# Substitutions in a minibinder for a DUF4377 protein

Target, a DUF4377 domain-containing protein from Sphingobacteriaceae: MKKLLSILCIAVIAFTASSCKKETIVAPNNNQTILVNLRSQDWVTTDNGKNYTQIIDVPELDSYLTDHAGVLVYLTINDGVYEQVPEVYQGVSYSYTYSQGTVVLYAQSYDGAQTTPVPPNAIAKIVLVDSN

Starting design, a helical minibinder of 83 residues: SHAVAELMARLFYEFIGKSLEAAKIFKSEKDLYRYVAQEGKNLIAELKRIKDASGGDEEATRMYNKLKVILEMVVRALEALAQ

Computed backbone of the complex, before any changes:
């Protein structure tokens, strides 16, 4: 029964985890840039590292923007280099989904069949592009 | 509203607690995993009904979206263990 306890603990951690230190910048054209600190320790896995998930609360992504905005995501390890997502880079597939109030990041090995190291500390740049 | 989203969070913690209690009763680990996975699916469906009944309330929708992701991870993991 230790595996059930572990899975339930992971679920509670995922639920109670918060995005630390967000910065939101509203551009003159009403586009929004949201910078999110992604800590390596906040990635969760339930399959021993085949898939990692990090859930980001994005209250700026309301019902209007969910339906009418483009959602762009970029990652950096704070080295001045930004990578667009989705991508496969150095054997790791990064992708995302979004829904009202939520952006979910995924990381897995490029083929989804192998374990991969937990993602490193990074910054996610989420850009909400209003198409009006 | 805040009240609807708080209800959803409470139902999630009730699911956690009930799942821990079920672990004391079941003799078969695989039967336990199947039971909890089904209860997770039932909770996702119940949360969706509550969200829909709220008329698309912003806080309820956000809580539903977050909990759905978490519960699907739980269900998927438990179904794999029950194989």
């Amino acid at each position: 029964m230790k595996k059930l306890l572990s899975i339930l603990c992971i679920a509670v951690i995922a639920f109670t985890a918060s995005s630390c230190k967000k910065e939101t910048i509203v551009a003159p054209n009403n586009n929004q840039t949201i910078l999110v600190n992604l800590r390596s320790q906040d990635w969760v896995t339930t399959d021993n590292g085949k898939n990692y998930t990090q859930i980001i609360d994005v209250p700026e992504l309301d019902s209007y923007l969910t339906d009418h905005a483009g959602v762009l995501v970029y990652l950096t390890i704070n080295d001045g280099v930004y990578e667009q997502v989705p991508e496969v880079y150095q054997g790791v597939s990064y992708s995302y989904t979004y829904s009202q109030g939520t952006v979910v990041l995924y990381a897995q090995s490029y083929d989804g069949a192998q374990t991969t190291p937990v993602p490193p500390n990074a910054i996610a740049k989420i850009v909400l592009v209003d198409s009006n | 509203s805040h009240a609807v989203a708080e209800l959803m969070a409470r139902l999630f913690y009730e699911f956690i607690g009930k799942s821990l209690e079920a672990a004391k009763i079941f003799k078969s680990e695989k039967d336990l995993y199947r039971y909890v996975a089904q209860e997770g699916k039932n909770l996702i469906a119940e949360l969706k009904r509550i969200k829909d009944a709220s008329g698309g309330d912003e806080e309820a929708t956000r809580m539903y979206n977050k909990l759905k992701v978490i519960l699907e991870m739980v269900v998927r993991a438990l179904e794999a263990l029950a194989q």

The target site combines a largely hydrophobic N-terminal helix, carrying Leu4, Ile7, Leu8, Ala11, Val12 and Phe15, with strands and loops carrying Thr46, Ile55, Asp57, Ser99 and Val104. The binder's first two helices meet the N-terminal segment, while its third touches both parts.

All structures and outcomes here are computed predictions, and real binding may differ. Each trial alters the best design so far, called the incumbent, and is compared with it.

## Trial 1: F15W and E58A

Binder Phe15, in helix 1, grazes target Leu8. Binder Glu58, in helix 3, brushes target Pro59, Asp62 and Gln100. How would F15W with E58A change engagement with the target?

Prediction: The pair strengthens engagement, and this variant becomes the incumbent. Trp15 rests against target Leu8, while Ala58 only skims target Gln100. Packing also shifts along helix 3, where Val74 gains target Ala11 and Leu78 loses target Leu4. The larger ring may cover Leu8 better, and removing Glu58 may ease repulsion from target Asp62, but their contributions cannot be separated.

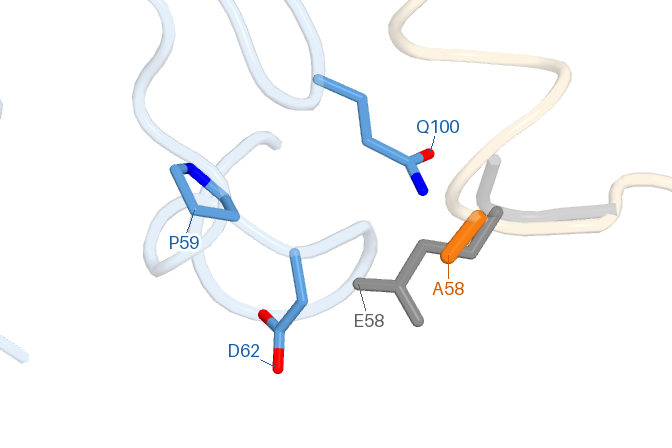
E58A is shown with target Pro59, Asp62 and Gln100, the old side chain in gray, the new in orange and the target's residues in blue. These views use one predicted model apiece and draw its polar contacts as dashes; the text counts only contacts that most of the models share.

## Trial 2: A58S and K66M

Binder Ala58 skims target Gln100. Binder Lys66, in helix 3, lies against target Phe15, hydrogen-bonds to its backbone and to target Ser18, and forms a salt bridge with target Asp57. Does A58S with K66M raise binding?

Prediction: It doesn't; it lowers it sharply. Ser58 still skims Gln100. Met66 touches Phe15, Ser18 and Asp57, but without the polar bonds, and binder Asn65 loses its packing against target Ser99. Losing lysine's charged tip is the likely cause, though the substitutions come together.

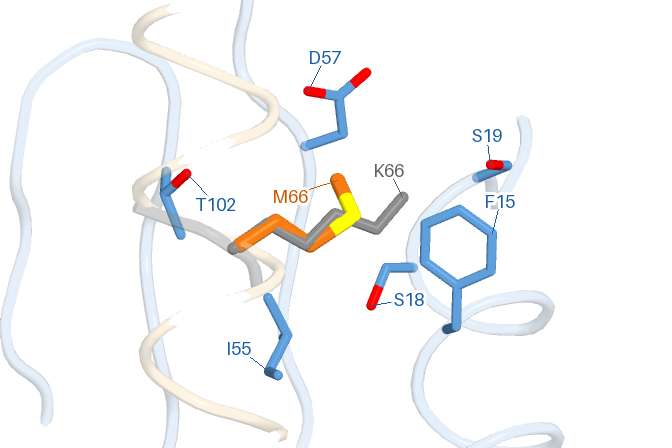
K66M is shown with target Phe15, Ser18, Ile55 and Asp57.

## Trial 3: K66A

Binder Lys66 links target Phe15 and Ser18 to Asp57 on a target strand. Does K66A alone give the target a stronger partner than the incumbent?

Prediction: No, a far weaker one, which cannot be reliably placed on the target. Alanine has neither lysine's reach nor its charge, suggesting that this link helps hold the complex together.

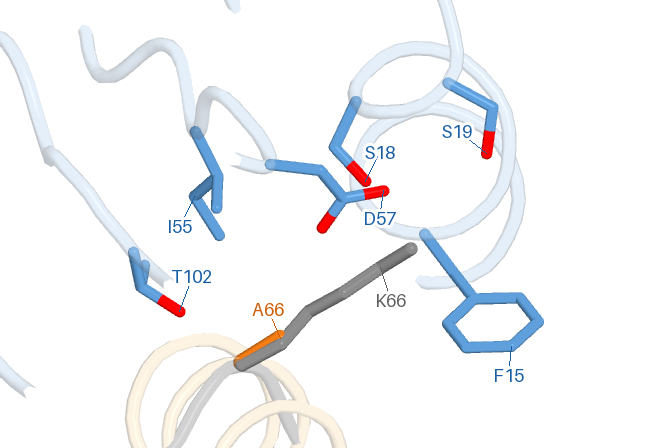
K66A is laid onto the incumbent's pose beside target Phe15, Ser18 and Asp57.

## Trial 4: N65Y

Binder Asn65, in helix 3, sits against target Ser99 and hydrogen-bonds to it and to the backbone of target Gln100. Can the N65Y variant out-bind the incumbent?

Prediction: No, it falls short. Tyr65 still touches Ser99, but the hydrogen bonds disappear. A compact amide probably matches these nearby polar groups better than a hydroxyl at the far end of a ring.

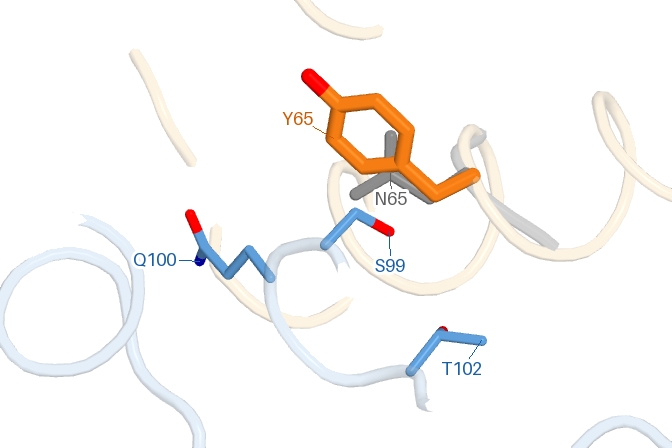
N65Y is shown with target Ser99, Gln100 and Thr102.

## Trial 5: V69R

Binder Val69, in helix 3, rests on Ile55 and Val104 of the target's strands. How would V69R change engagement?

Prediction: It weakens engagement greatly, and no dependable arrangement of the complex emerges. Arginine likely forces a long, charged side chain onto a hydrophobic patch that cannot compensate for burying it.

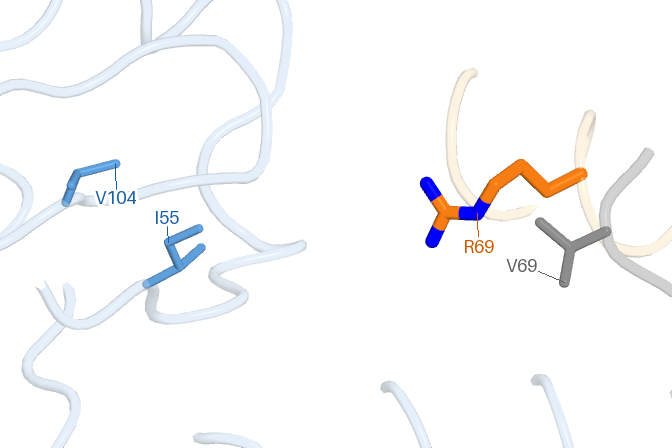
V69R is shown with target Ile55 and Val104.

## Trial 6: I16L

Binder Ile16, in helix 1, contacts target Leu8 and Val12. Does I16L raise binding?

Prediction: It doesn't; binding is about flat, and the incumbent stays. Leu16 keeps the same partners, although binder Tyr13 loses Val12 and binder Ser19 loses Leu8. This position seems to accept either shape of hydrophobic side chain.

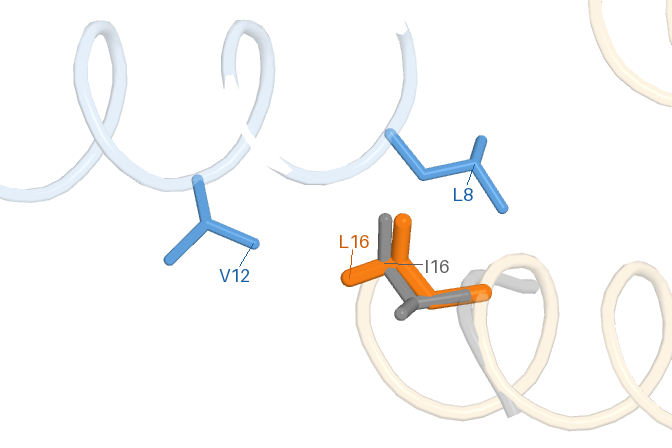
I16L is shown with target Leu8 and Val12.

## Trial 7: A9L

Binder Ala9, in helix 1, touches target Phe15. Would A9L give the target a stronger partner?

Prediction: No, a roughly equivalent one, so Ala9 stays. Leu9 contacts the same ring, but binder Phe12 and Tyr13 lose it, and binder Ile16 loses target Val12. The extra bulk appears to replace its neighbors' packing with its own.

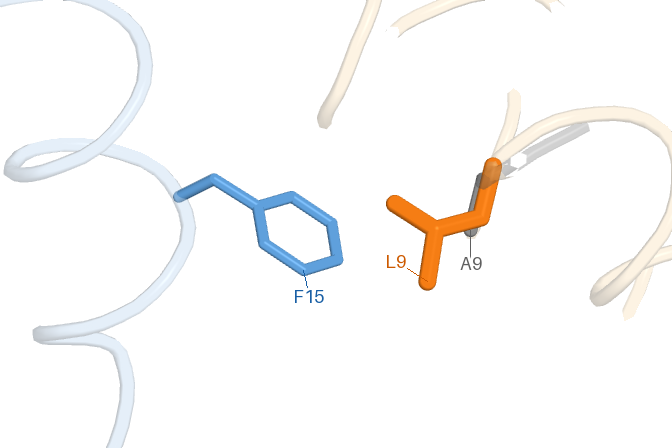
A9L is shown with target Phe15.

## Trial 8: K66V and M73Y

Binder Lys66 bonds with target Phe15, Ser18 and Asp57, while Met73, farther along helix 3, lies against target loop residues Val44 and Thr46. Can a variant with K66V and M73Y out-bind the incumbent?

Prediction: No, it falls far short, and its position on the target is uncertain. Given K66A, losing the lysine could be explanation enough, so the trial says little about Tyr73.

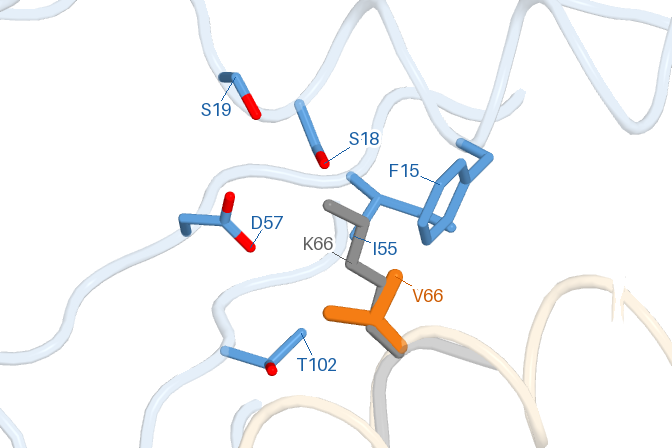
K66V is laid onto the incumbent's pose beside target Phe15, Ser18 and Asp57.

## Trial 9: L78K

Binder Leu78, late in helix 3, contacts target Ile7. How would L78K change engagement?

Prediction: It weakens engagement severely, leaving no trustworthy placement. Lysine probably brings charge against the target's hydrophobic helix, and it may also disturb the binder's own packing.

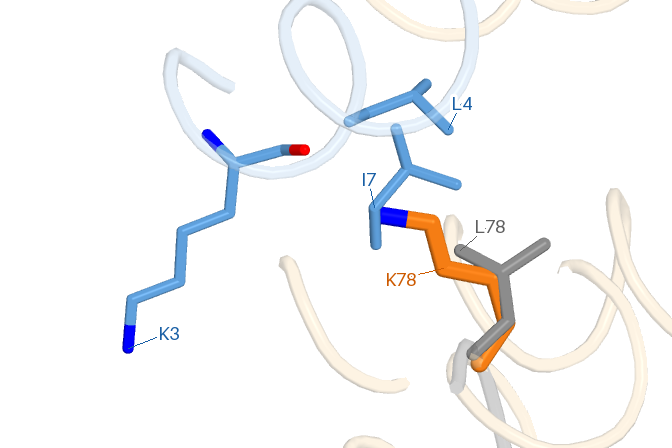
L78K is laid onto the incumbent's pose beside target Lys3, Leu4 and Ile7.

## Trial 10: V69F

Binder Val69 covers target Ile55 and Val104 with a small, branched side chain. Does V69F raise binding?

Prediction: It doesn't; it lowers it. Phe69 keeps those partners and adds target Thr53 and Tyr106, but binder Asn65 loses its packing and hydrogen bond with target Ser99. The ring may nudge helix 3 out of position. Together with V69R, this suggests a preference for something both compact and nonpolar.

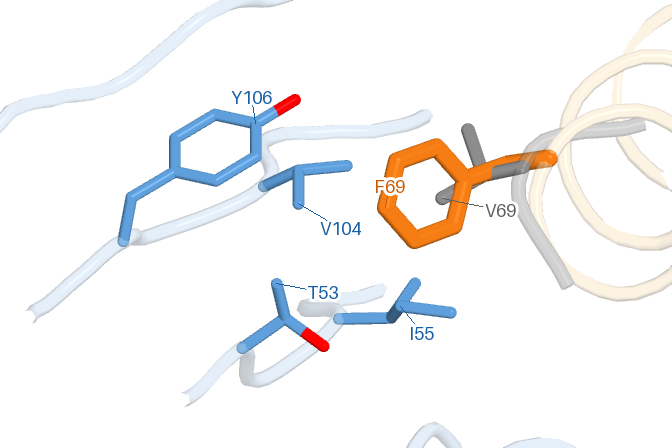
V69F is shown with target Thr53, Ile55, Val104 and Tyr106.

## Trial 11: I70F

Binder Ile70, in helix 3, nestles between Ala11, Ala14 and Phe15 of the target helix and Ile55 of a target strand. Does I70F give the target a stronger partner?

Prediction: No, a much weaker one, with no well-defined way of docking. The rigid ring is probably too large for this junction.

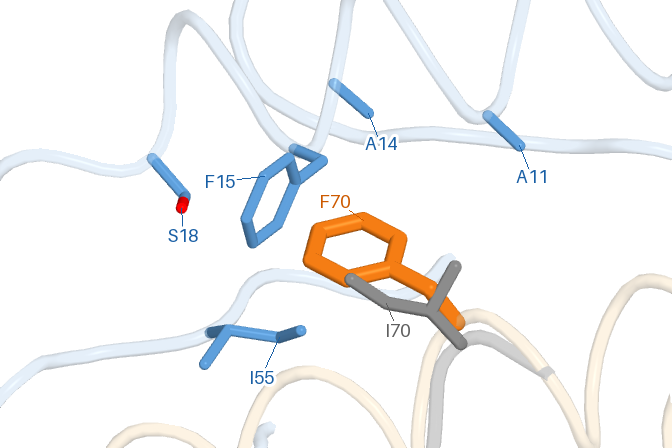
I70F is shown with target Ala11, Ala14, Phe15, Ser18 and Ile55.

## Trial 12: I70L

Leucine matches the size of binder Ile70, which touches target Ala11, Ala14, Phe15 and Ile55, but branches differently. Can the I70L variant out-bind the incumbent?

Prediction: No, it falls short. Leu70 keeps Ala14, Phe15 and Ile55, but both it and binder Val74 lose Ala11. Shape seems to matter here more than at binder position 16, which tolerates the same substitution.

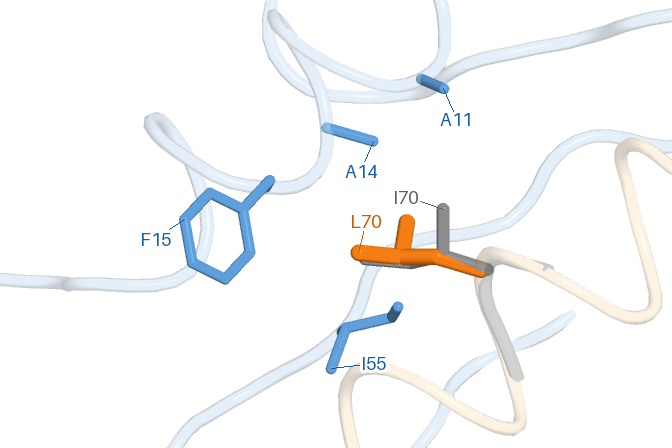
I70L is shown with target Ala11, Ala14, Phe15 and Ile55.

## Trial 13: T61N and K66M

In helix 3, binder Thr61 leans on target Gln100, and Lys66 bonds with target Phe15, Ser18 and Asp57. How would T61N with K66M change engagement?

Prediction: The pair weakens engagement greatly. Asn61 finds no lasting contact, and Met66 touches Phe15 and Ser18 without polar bonds. Other losses include binder Arg62's contact with target Gly101 and binder Asn65's hydrogen bond to target Ser99. The missing lysine again seems the likely cause, although T61N may contribute.

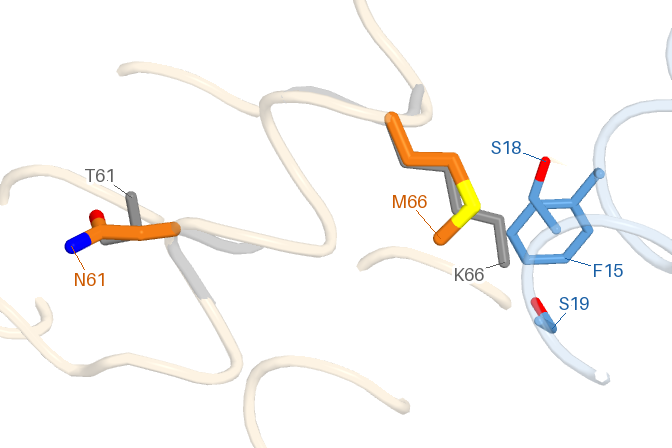
K66M and T61N are shown with target Phe15, Ser18 and Ser19, the old binder laid onto the new pose.

## Trial 14: F12D

Binder Phe12, in helix 1, presses against target Ala11 and Phe15. Does F12D raise binding?

Prediction: It doesn't; it lowers it steeply. Asp12 has no consistent contact with the target. Binder Ala9 and Tyr13 lose target Phe15, which binder Met8 now touches, and Tyr13 also loses target Val12. A short, charged side chain likely unsettles this whole hydrophobic cluster.

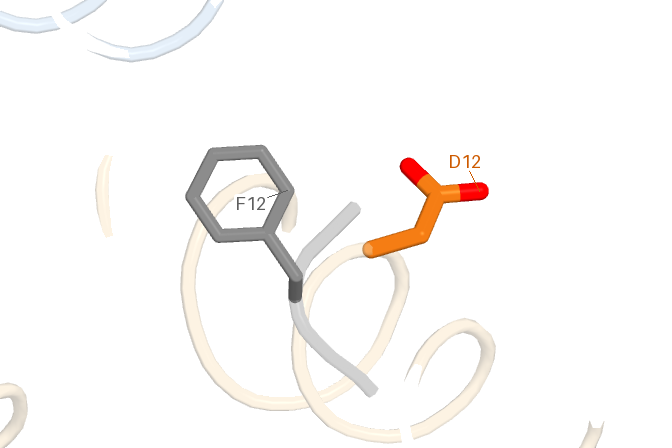
F12D is shown with the old binder laid onto the new pose and no target residue close enough to draw.

## Trial 15: R62Y and L81Q

Toward opposite ends of helix 3, binder Arg62 touches target Pro59 and Gly101, and binder Leu81 touches target Lys3. Would R62Y with L81Q give the target a stronger partner?

Prediction: No, a far weaker one, whose placement is unresolved. Removing positive charge near target Asp57 may be costly, but neither substitution can be blamed individually.

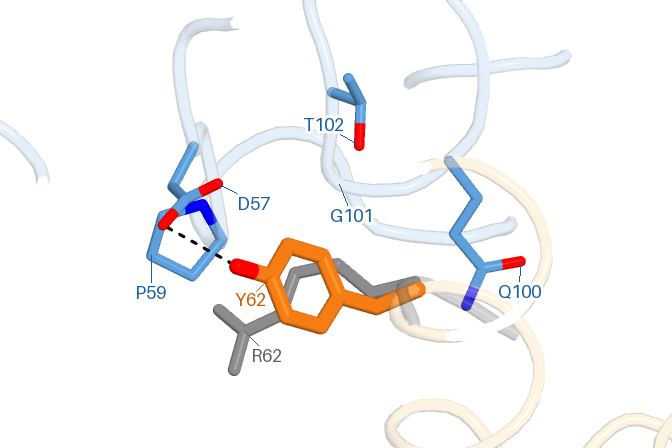
R62Y is shown with target Asp57, Pro59, Gln100, Gly101 and Thr102.

## Trial 16: M8A

Binder Met8, in helix 1, makes no persistent contact with the target. Can the M8A variant out-bind the incumbent?

Prediction: Yes, it can, and M8A joins F15W and E58A in the new incumbent. Ala8 has no persistent target contact either, so the contacts do not explain the gain.

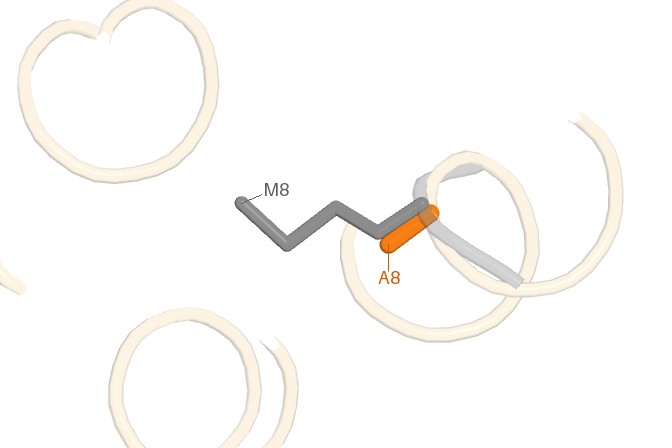
M8A is shown with no target residue close enough to draw.

## Trial 17: L81E

Binder Leu81, near the C-terminus, lies against target Lys3. How would L81E change engagement?

Prediction: It strengthens engagement and is carried into the incumbent. Glu81 keeps the packing against Lys3 and adds a salt bridge to it. Pairing opposite charges at the edge of the interface probably accounts for the gain.

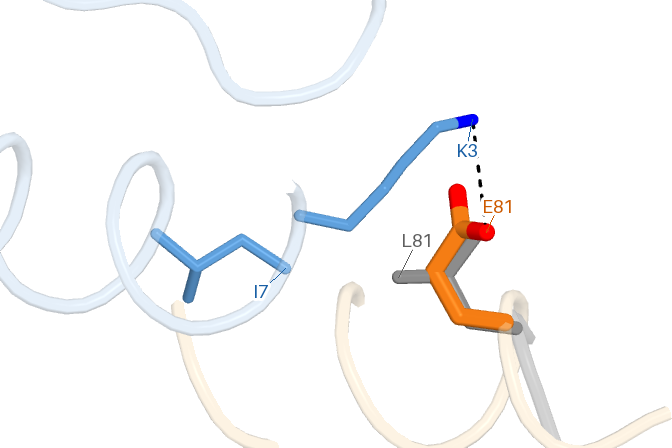
L81E is shown with target Lys3 and Ile7.

## Trial 18: A77K and L78I

In helix 3, binder Ala77 touches target Thr46, and binder Leu78 touches target Ile7. Does A77K with L78I raise binding?

Prediction: It doesn't; binding is about flat, and neither substitution is kept. Lys77 contacts Ile7 and Thr46 and hydrogen-bonds to the Thr46 backbone. Ile78 touches target Leu4 and Ile7, and binder Tyr33 gains a hydrogen bond to the Leu4 backbone. Why these additions bring no clear benefit is not evident from the contacts.

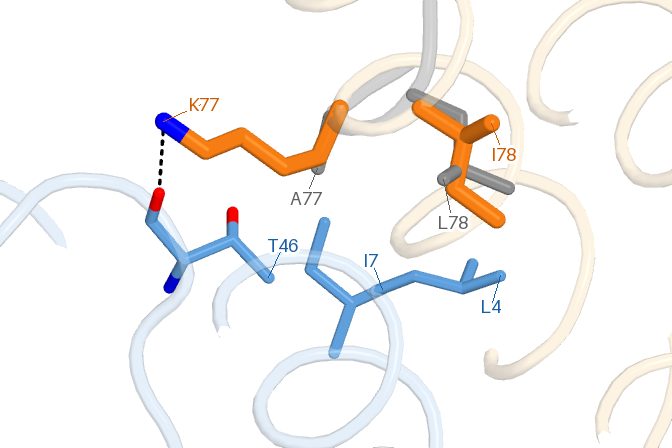
A77K and L78I are shown with target Leu4, Ile7 and Thr46.

## The resulting design

The best design carries M8A, F15W, E58A and L81E. It is predicted to bind far better than the starting design, through a confidently modelled interface.

Final sequence: SHAVAELAARLFYEWIGKSLEAAKIFKSEKDLYRYVAQEGKNLIAELKRIKDASGGDAEATRMYNKLKVILEMVVRALEAEAQ

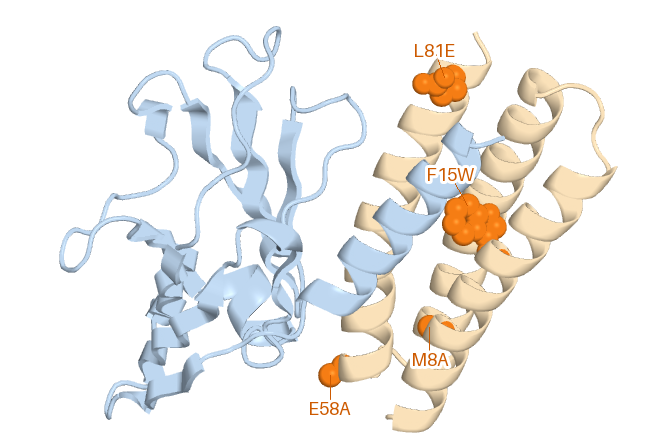
The final complex shows the target in pale blue and the binder in pale orange, with side chains that differ from the start as orange spheres.

## What does this target want from a binder?

The predictions favor hydrophobic cover for the target helix, notably from binder Phe12 and Leu78, with Trp15 and Ile16 alongside. Toward the target's strands, they favor closely fitted, branched side chains: valine at binder position 69 and isoleucine at 70.

Around that core, they favor matched polar groups: binder Lys66 for target Asp57, binder Asn65 for target Ser99 and Gln100, and binder Glu81 for target Lys3. Binder Arg62, which also pairs with Asp57 in the final model, seems worth keeping. Alanine is preferred to methionine at binder position 8, for reasons that remain unclear.

The predictions argue against replacing binder Lys66, putting charge at binder positions 12, 69 or 78, or introducing aromatic rings at 65, 69 or 70. At this site, they favor a match in shape and charge over simply touching more of the target.